Client: My target is a cupin domain-containing protein from an Actinomycetes bacterium, and my binder is a nanobody. How does it sit?

Target: MTSYRLVDAADFEGRRKPVARELGARAVKLNQFDSQPGQGGHEHDERESGQEEVYVALRGSGVLRVDGEEVPLEPGRYVLVEPEATRQVVAGPEGLSYAVVGAVVESGS

Starting design: QVQLQESGGGLVQAGGSLRLSCAASGNISKIVYVGWYRQAPGKEREFVAAISRRGTAYYADSVKGRFTISRDNAKNTVYLQMNSLKPEDTAVYYCASIARNYWGQGTQVTVSS

This is the structural model for those sequences.
């Protein structure tokens, strides 16, 4: 199939699944994370990359902390985070599978 | 910043009951998950129960059916009702904000056989 590529989450080992990289995507960043109960990612920002990011829960539930504020992350909720905001995801008691979709904010800067 | 203070621990006979309280100094509704953890001497902290802002409760298998967690946002308090207590429930019980990994000072629960 020359017009598309696919990968399954099951093809990855570990918590972080660099889906867009494995697909060979050139413009869109997409990582999936499968976090155990209470497991947190690193607190960070995307200031250097300039990427805005959308956080999407796939299964379970958790918390997205943005600049110290707790935002519930659950299926059906979508959260846009500006590049300069400090963020961290922490899985809730049942665990959390989530995706982060990122792209560089337009060059009008 | 919300601070958490546990109370209600003590000594109880096996089969008895205790109710633990976790009082928050600030607006507990800004905390999505409040949980109870316990640590017996020489052991790692283990999850006991948690409750979401919306009231969804979660339990470790070892306490399911015996413990009930509840949340009163108006009083800034979370409760853990512990029934049918067993000697293996003996531990220091901590109230925590799961996402912030903040713990209270702990309250001792001792269950005698």
């Amino acid at each position: 199939m020359t017009s598309y590529r696919l990968v399954d989450a099951a093809d990855f080992e570990g918590r972080r699944k660099p889906v867009a990289r494995e697909l060979g995507a050139r413009a869109v960043k997409l990582n999936q994370f499968d976090s155990q109960p209470g497991q947190g990612g690193h607190e960070h920002d995307e200031r250097e990359s300039g990427q805005e990011e959308v956080y999407v829960a796939l299964r379970g539930s958790g918390v997205l902390r943005v600049d110290g504020e707790e935002v519930p992350l659950e299926p059906g909720r979508y959260v846009l985070v500006e590049p300069e905001a400090t963020r961290q995801v922490v899985a809730g008691p049942e665990g959390l599978s989530y995706a982060v979709v990122g792209a560089v904010v337009e060059s009008g800067s | 910043q919300v601070q958490l203070q546990e109370s209600g621990g003590g000594l109880v006979q096996a089969g008895g009951s205790l109710r633990l309280s976790c009082a928050a100094s600030g607006n507990i509704s800004k905390i999505v998950y409040v949980g109870w953890y316990r640590q017996a001497p020489g052991k790692e902290r283990e999850f006991v129960a948690a409750i979401s802002r919306r009231g969804t409760a979660y339990y470790a298998d070892s306490v399911k059916g015996r413990f009930t967690i509840s949340r009163d946002n108006a009083k800034n308090t979370v409760y853990l009702q512990m029934n049918s207590l067993k000697p293996e429930d003996t531990a220091v019980y901590y109230c925590a904000s799961i996402a912030r990994n903040y713990w209270g000072q702990g309250t001792q629960v001792t269950v005698s056989s």

Consultant: All structures and binding outcomes here are computed, not measured. Numbering runs sequentially along each chain, not by an antibody scheme.

In CDR1, binder Val32 rests on target Val63 and Pro72, while binder Tyr33 lies across a neighboring patch reaching target Pro93. In CDR2, binder Tyr58 also covers that Pro93, and binder Arg54 forms a salt bridge with target Glu74. In CDR3, binder Ala99 meets target Val63 and Val90, and binder Arg100 pairs with target Glu70. Each trial edits the best binder so far, called the parent.

Client: Assess whether tyrosine in place of Val32, valine in place of Tyr58 and tyrosine in place of Arg100 together damage binding.

Consultant: They do; predicted binding suffers greatly. The original residues touch target Val63, Glu70, Pro72, Pro93 and Glu94. The variant has no reliable placement, and no single edit can be blamed.

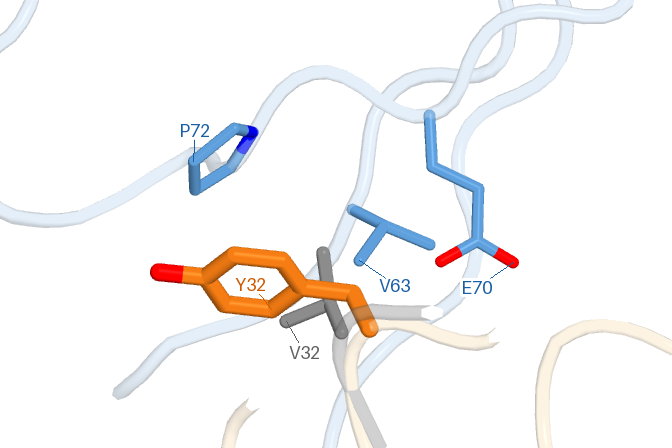
Tyrosine (orange) in place of Val32 (gray), with target Val63, Glu70 and Pro72 (blue). Each close-up shows one of several predicted models, with close polar atoms joined by dashes; the text counts only contacts that most of the models share.

Client: With phenylalanine in place of Tyr33, would binding suffer?

Consultant: No, it is predicted to hold about steady. The hydrogen bond to target Ser61 goes, but the ring still covers target Gly62, Val63, Gly92 and Pro93, suggesting the hydroxyl is dispensable. The parent stays.

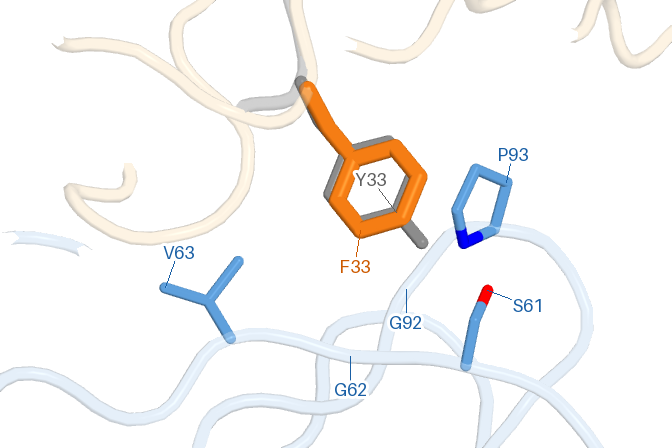
Phenylalanine in place of Tyr33, with target Ser61, Val63 and Pro93.

Client: Does histidine in place of Tyr58 leave binding unchanged?

Consultant: No, predicted binding goes down sharply, with no dependable pose. Tyrosine lies against target Pro93 and hydrogen-bonds to target Glu94. A smaller, more polar ring may cover that loop poorly.

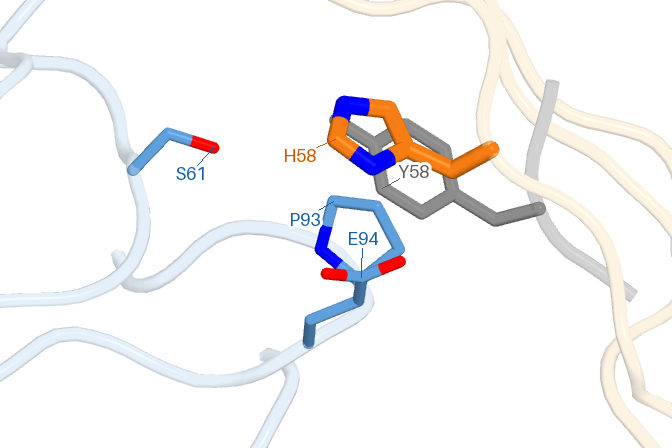
Histidine in place of Tyr58, with target Pro93 and Glu94.

Client: What is your best estimate for asparagine in place of Val32, methionine in place of Arg53 and lysine in place of Arg54: do they strengthen, weaken or preserve binding?

Consultant: They weaken it greatly, by this estimate. In the parent, the first two positions touch target Pro72 and the third pairs with target Glu74. Polar asparagine may suit valine's nonpolar patch badly, but the new contacts are uncertain and the edits cannot be separated.

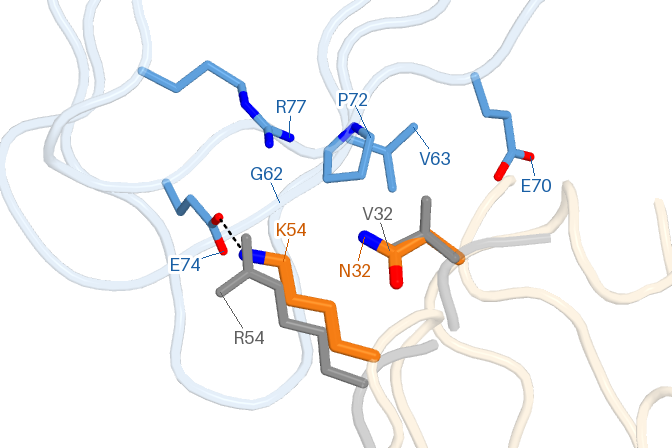
Asparagine in place of Val32 and lysine in place of Arg54, with target Val63, Pro72 and Glu74.

Client: How would binding shift with valine in place of Tyr33, phenylalanine in place of Tyr58 and leucine in place of Arg100?

Consultant: It would likely weaken a great deal, and no convincing complex is predicted. The edits remove a ring beside target Pro93 and the groups bonding to target Ser61, Glu94 and Glu70. Which loss matters is unresolved.

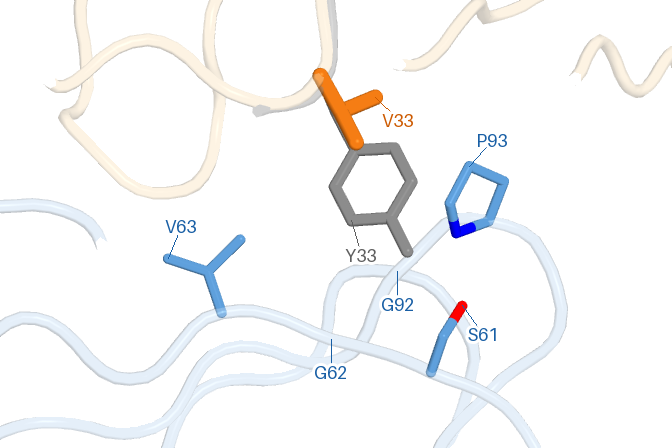
Valine in place of Tyr33, overlaid on the parent's pose, with target Ser61, Val63 and Pro93.

Client: Does serine in place of Arg100 give better affinity than the parent has?

Consultant: Yes, far better predicted affinity. Arginine pairs with target Glu70 but sits near the like charge of target Arg65. Serine makes no lasting contact itself, yet binder Ala99 gains a backbone hydrogen bond to that Arg65, and binder Val32 and Ile98 settle against target Glu70 and Val63, respectively. Removing bulk and repulsion plausibly lets the loop seat better. This becomes the parent.

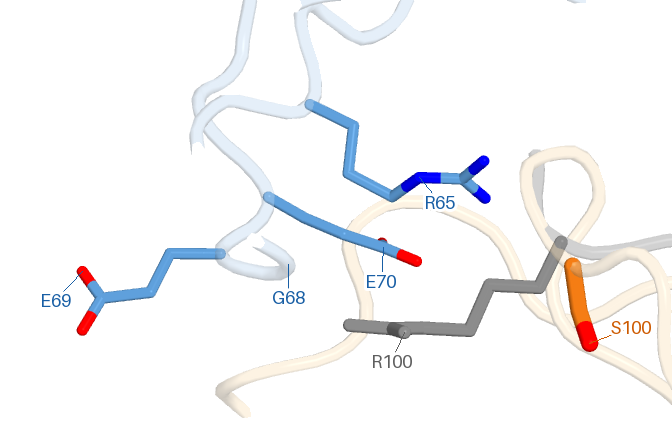
Serine in place of Arg100, with target Arg65 and Glu70.

Client: Assess whether tryptophan in place of Ala99 damages binding.

Consultant: It does; modelled binding suffers severely, leaving no credible pose. Alanine's methyl group fits against target Val63 and Val90, where there is probably no room for an indole.

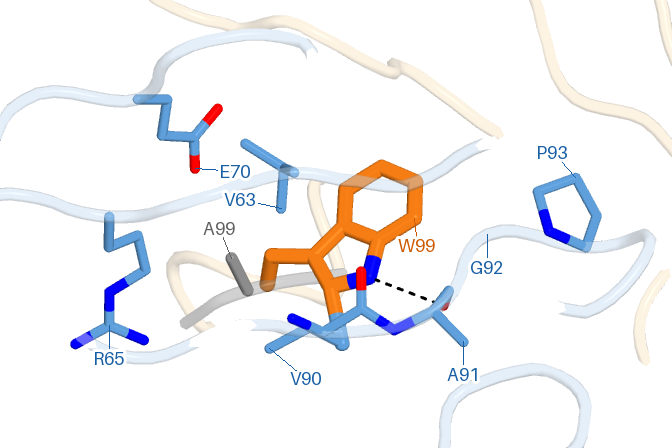
Tryptophan in place of Ala99, with target Val63, Arg65 and Val90.

Client: With proline in place of Tyr58, would binding suffer?

Consultant: Yes, predicted binding would suffer badly, and the binder's placement becomes uncertain. Proline probably cannot match tyrosine's reach over target Pro93 and Glu94, and it may distort the backbone.

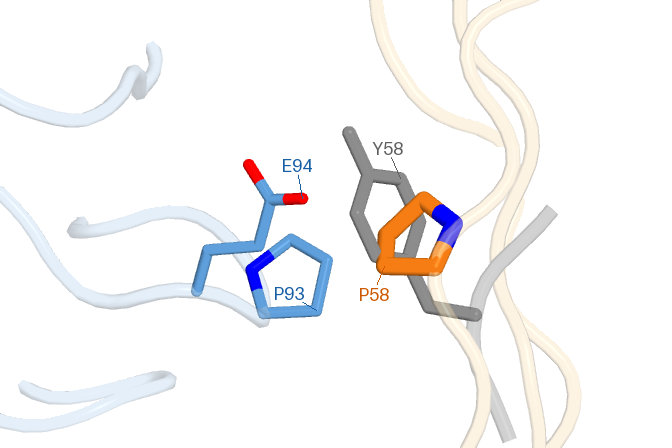
Proline in place of Tyr58, with target Pro93 and Glu94.

Client: Do tryptophan in place of Tyr33, lysine in place of Arg54 and glycine in place of Ser100 leave binding unchanged?

Consultant: No, computed binding falls steeply. Of tyrosine's target partners, tryptophan keeps only Pro93. Lysine preserves the salt bridge to target Glu74, and glycine, like serine, has no stable contact. Elsewhere, binder Phe47 and Ala50 gain packing on target Pro93, but binder Arg53, Ser97 and Ala99 lose target Pro72, Glu70 and Val63, respectively. The larger ring may shift the binder, though this trial does not isolate it.

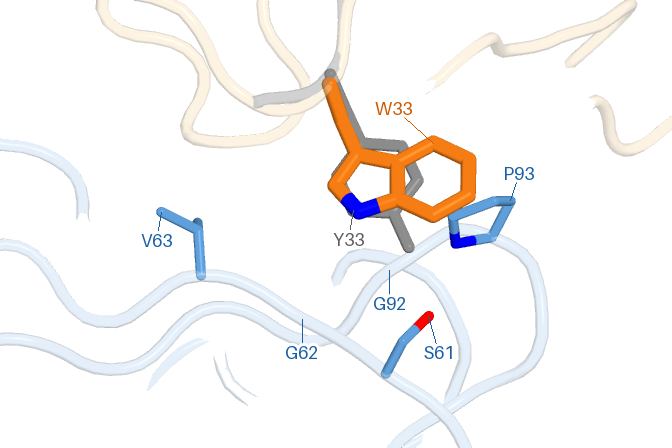
Tryptophan in place of Tyr33, with target Gly62, Val63 and Pro93.

Client: On the current parent, would you estimate that phenylalanine in place of Tyr33 strengthens, weakens or preserves binding?

Consultant: Roughly preserves it, by this estimate. The bond to target Ser61 and contact with target Gly92 go, but the remaining ring packing holds, and binder Phe47 reaches target Pro93. Again the hydroxyl seems optional. The parent stays.

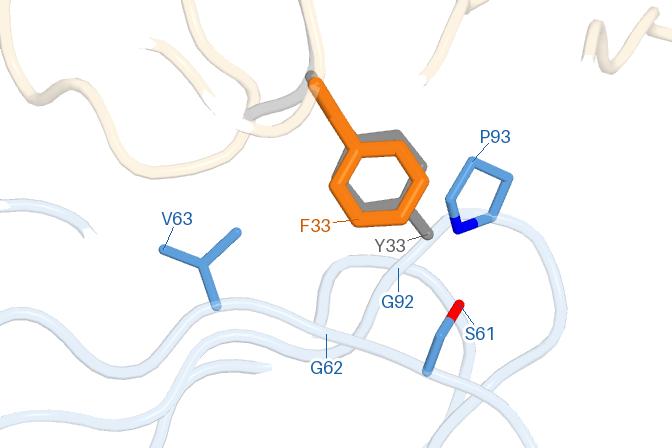
Phenylalanine in place of Tyr33, with target Ser61, Gly92 and Pro93.

Client: How would binding shift with threonine in place of Tyr33?

Consultant: It is expected to weaken greatly, with no trustworthy pose. Threonine has a hydroxyl but is probably too short to span target Val63 and Pro93. Set beside phenylalanine, this points to the ring as the useful part.

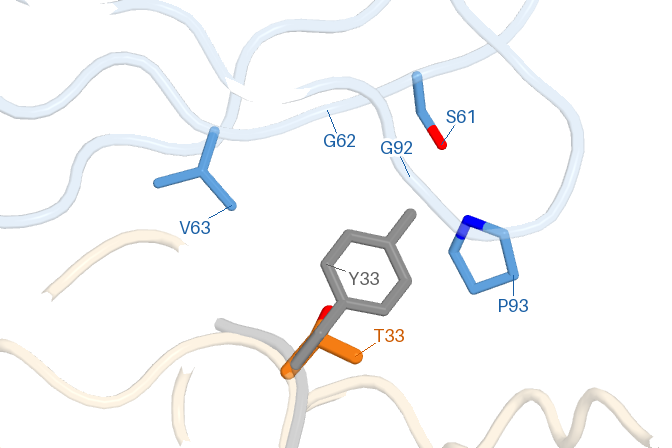
Threonine in place of Tyr33, overlaid on the parent's pose, with target Ser61, Val63 and Pro93.

Client: Does proline in place of Val32 give better affinity than the parent has?

Consultant: No, poorer predicted affinity. Proline still touches target Val63, Glu70 and Pro72, but the backbone hydrogen bond to that Glu70 disappears, and binder Arg53 leaves target Pro72. Proline's lack of an amide hydrogen is a likely cause.

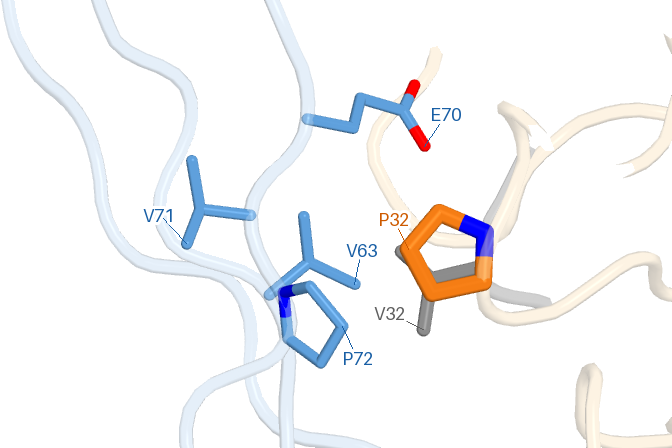
Proline in place of Val32, with target Val63, Glu70 and Pro72.

Client: Assess whether phenylalanine in place of Ala50 damages binding.

Consultant: It does; predicted binding suffers heavily. Alanine only grazes target Pro93, whereas phenylalanine presses against it, joined by binder Ile98. However, binder Ile98 and Ala99 both lose target Val63, and binder Ser97 loses its hydrogen bond to target Glu70. The added bulk may lever CDR3 off those strands.

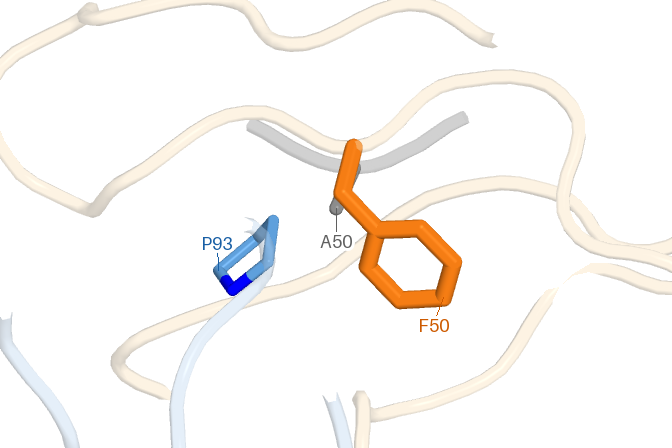
Phenylalanine in place of Ala50, with target Pro93.

Client: With tyrosine in place of Arg53, would binding suffer?

Consultant: No, predicted binding would actually improve. Arginine rests on target Pro72 but brings a positive charge near target Arg77. Tyrosine keeps the packing and hydrogen-bonds to target Glu74 and Arg77, apparently trading repulsion for polar contacts. This becomes the parent.

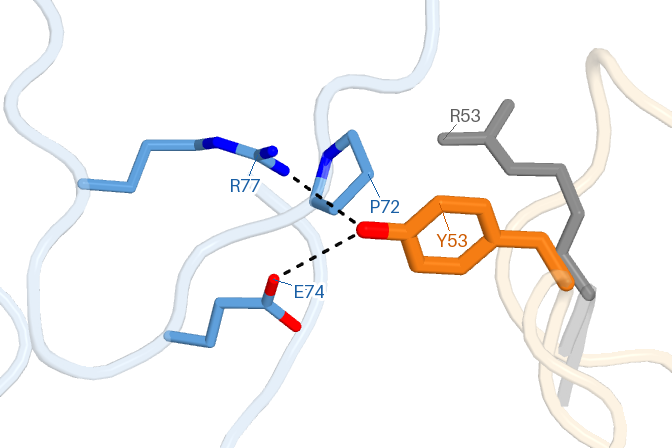
Tyrosine in place of Arg53, with target Pro72, Glu74 and Arg77.

Client: Do tryptophan in place of Ile31, phenylalanine in place of Tyr33 and asparagine in place of Ser97 leave binding unchanged?

Consultant: No, modelled binding goes up, and all three carry forward. Tryptophan, like isoleucine, only brushes target Glu70, and asparagine retains serine's hydrogen bond to it. Phenylalanine keeps the ring packing without the bond to target Ser61.

Elsewhere, binder Phe47 meets target Pro93, binder Ile98 moves from target Val63 to Gly38, and binder Ser100 bonds to target Glu70, while binder Ala99 loses its bond to target Arg65. These mixed changes do not clearly explain the gain, and no single edit can take credit.

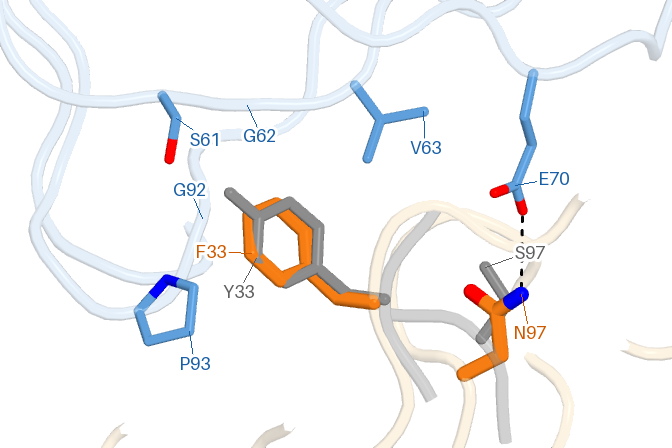
Phenylalanine in place of Tyr33 and asparagine in place of Ser97, with target Val63, Glu70 and Pro93.

Client: By your best estimate, does arginine in place of Tyr58 strengthen, weaken or preserve binding?

Consultant: Weakens it, by this estimate, so the parent stays. Arginine keeps contact with target Pro93 and Glu94 and adds a hydrogen bond to that proline's backbone, while binder Ala99 regains its bond to target Arg65. The contacts do not explain the decline, though tyrosine's flat ring may fit the proline better.

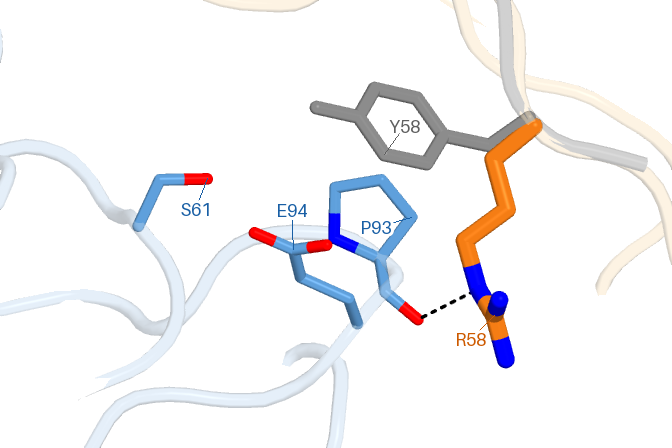
Arginine in place of Tyr58, with target Pro93 and Glu94.

Client: Which design comes out best overall?

Consultant: The binder carrying Trp31, Phe33, Tyr53, Asn97 and Ser100. It is predicted to bind far better than the start, with a confidently modelled interface in which its Ser100 hydrogen-bonds to both target Arg65 and Glu70.

Final design: QVQLQESGGGLVQAGGSLRLSCAASGNISKWVFVGWYRQAPGKEREFVAAISYRGTAYYADSVKGRFTISRDNAKNTVYLQMNSLKPEDTAVYYCANIASNYWGQGTQVTVSS

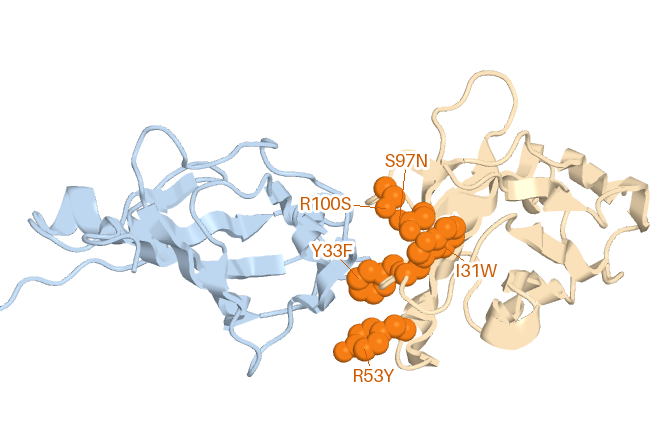
The final complex, with the target pale blue, the binder pale orange and side chains that differ from the start as orange spheres.

Client: What does this target want from a binder?

Consultant: The predictions favor aromatic cover around target Pro93, from phenylalanine or tyrosine at binder position 33 and tyrosine at 58. Against target Val63 they favor compact nonpolar residues: binder Ala99, and binder Val32 with its backbone free to bond to target Glu70.

Where the target mixes charges, they favor neutral hydrogen bonders: binder Ser100 beside target Arg65 and Glu70, and binder Tyr53 beside target Glu74 and Arg77. Binder Arg54 keeps its salt bridge to target Glu74, though it is never edited alone.

On the binder, they argue against arginine at 53 or 100, bulky rings at 50 or 99, proline at 32, a short side chain at 33, and histidine, proline or arginine at 58.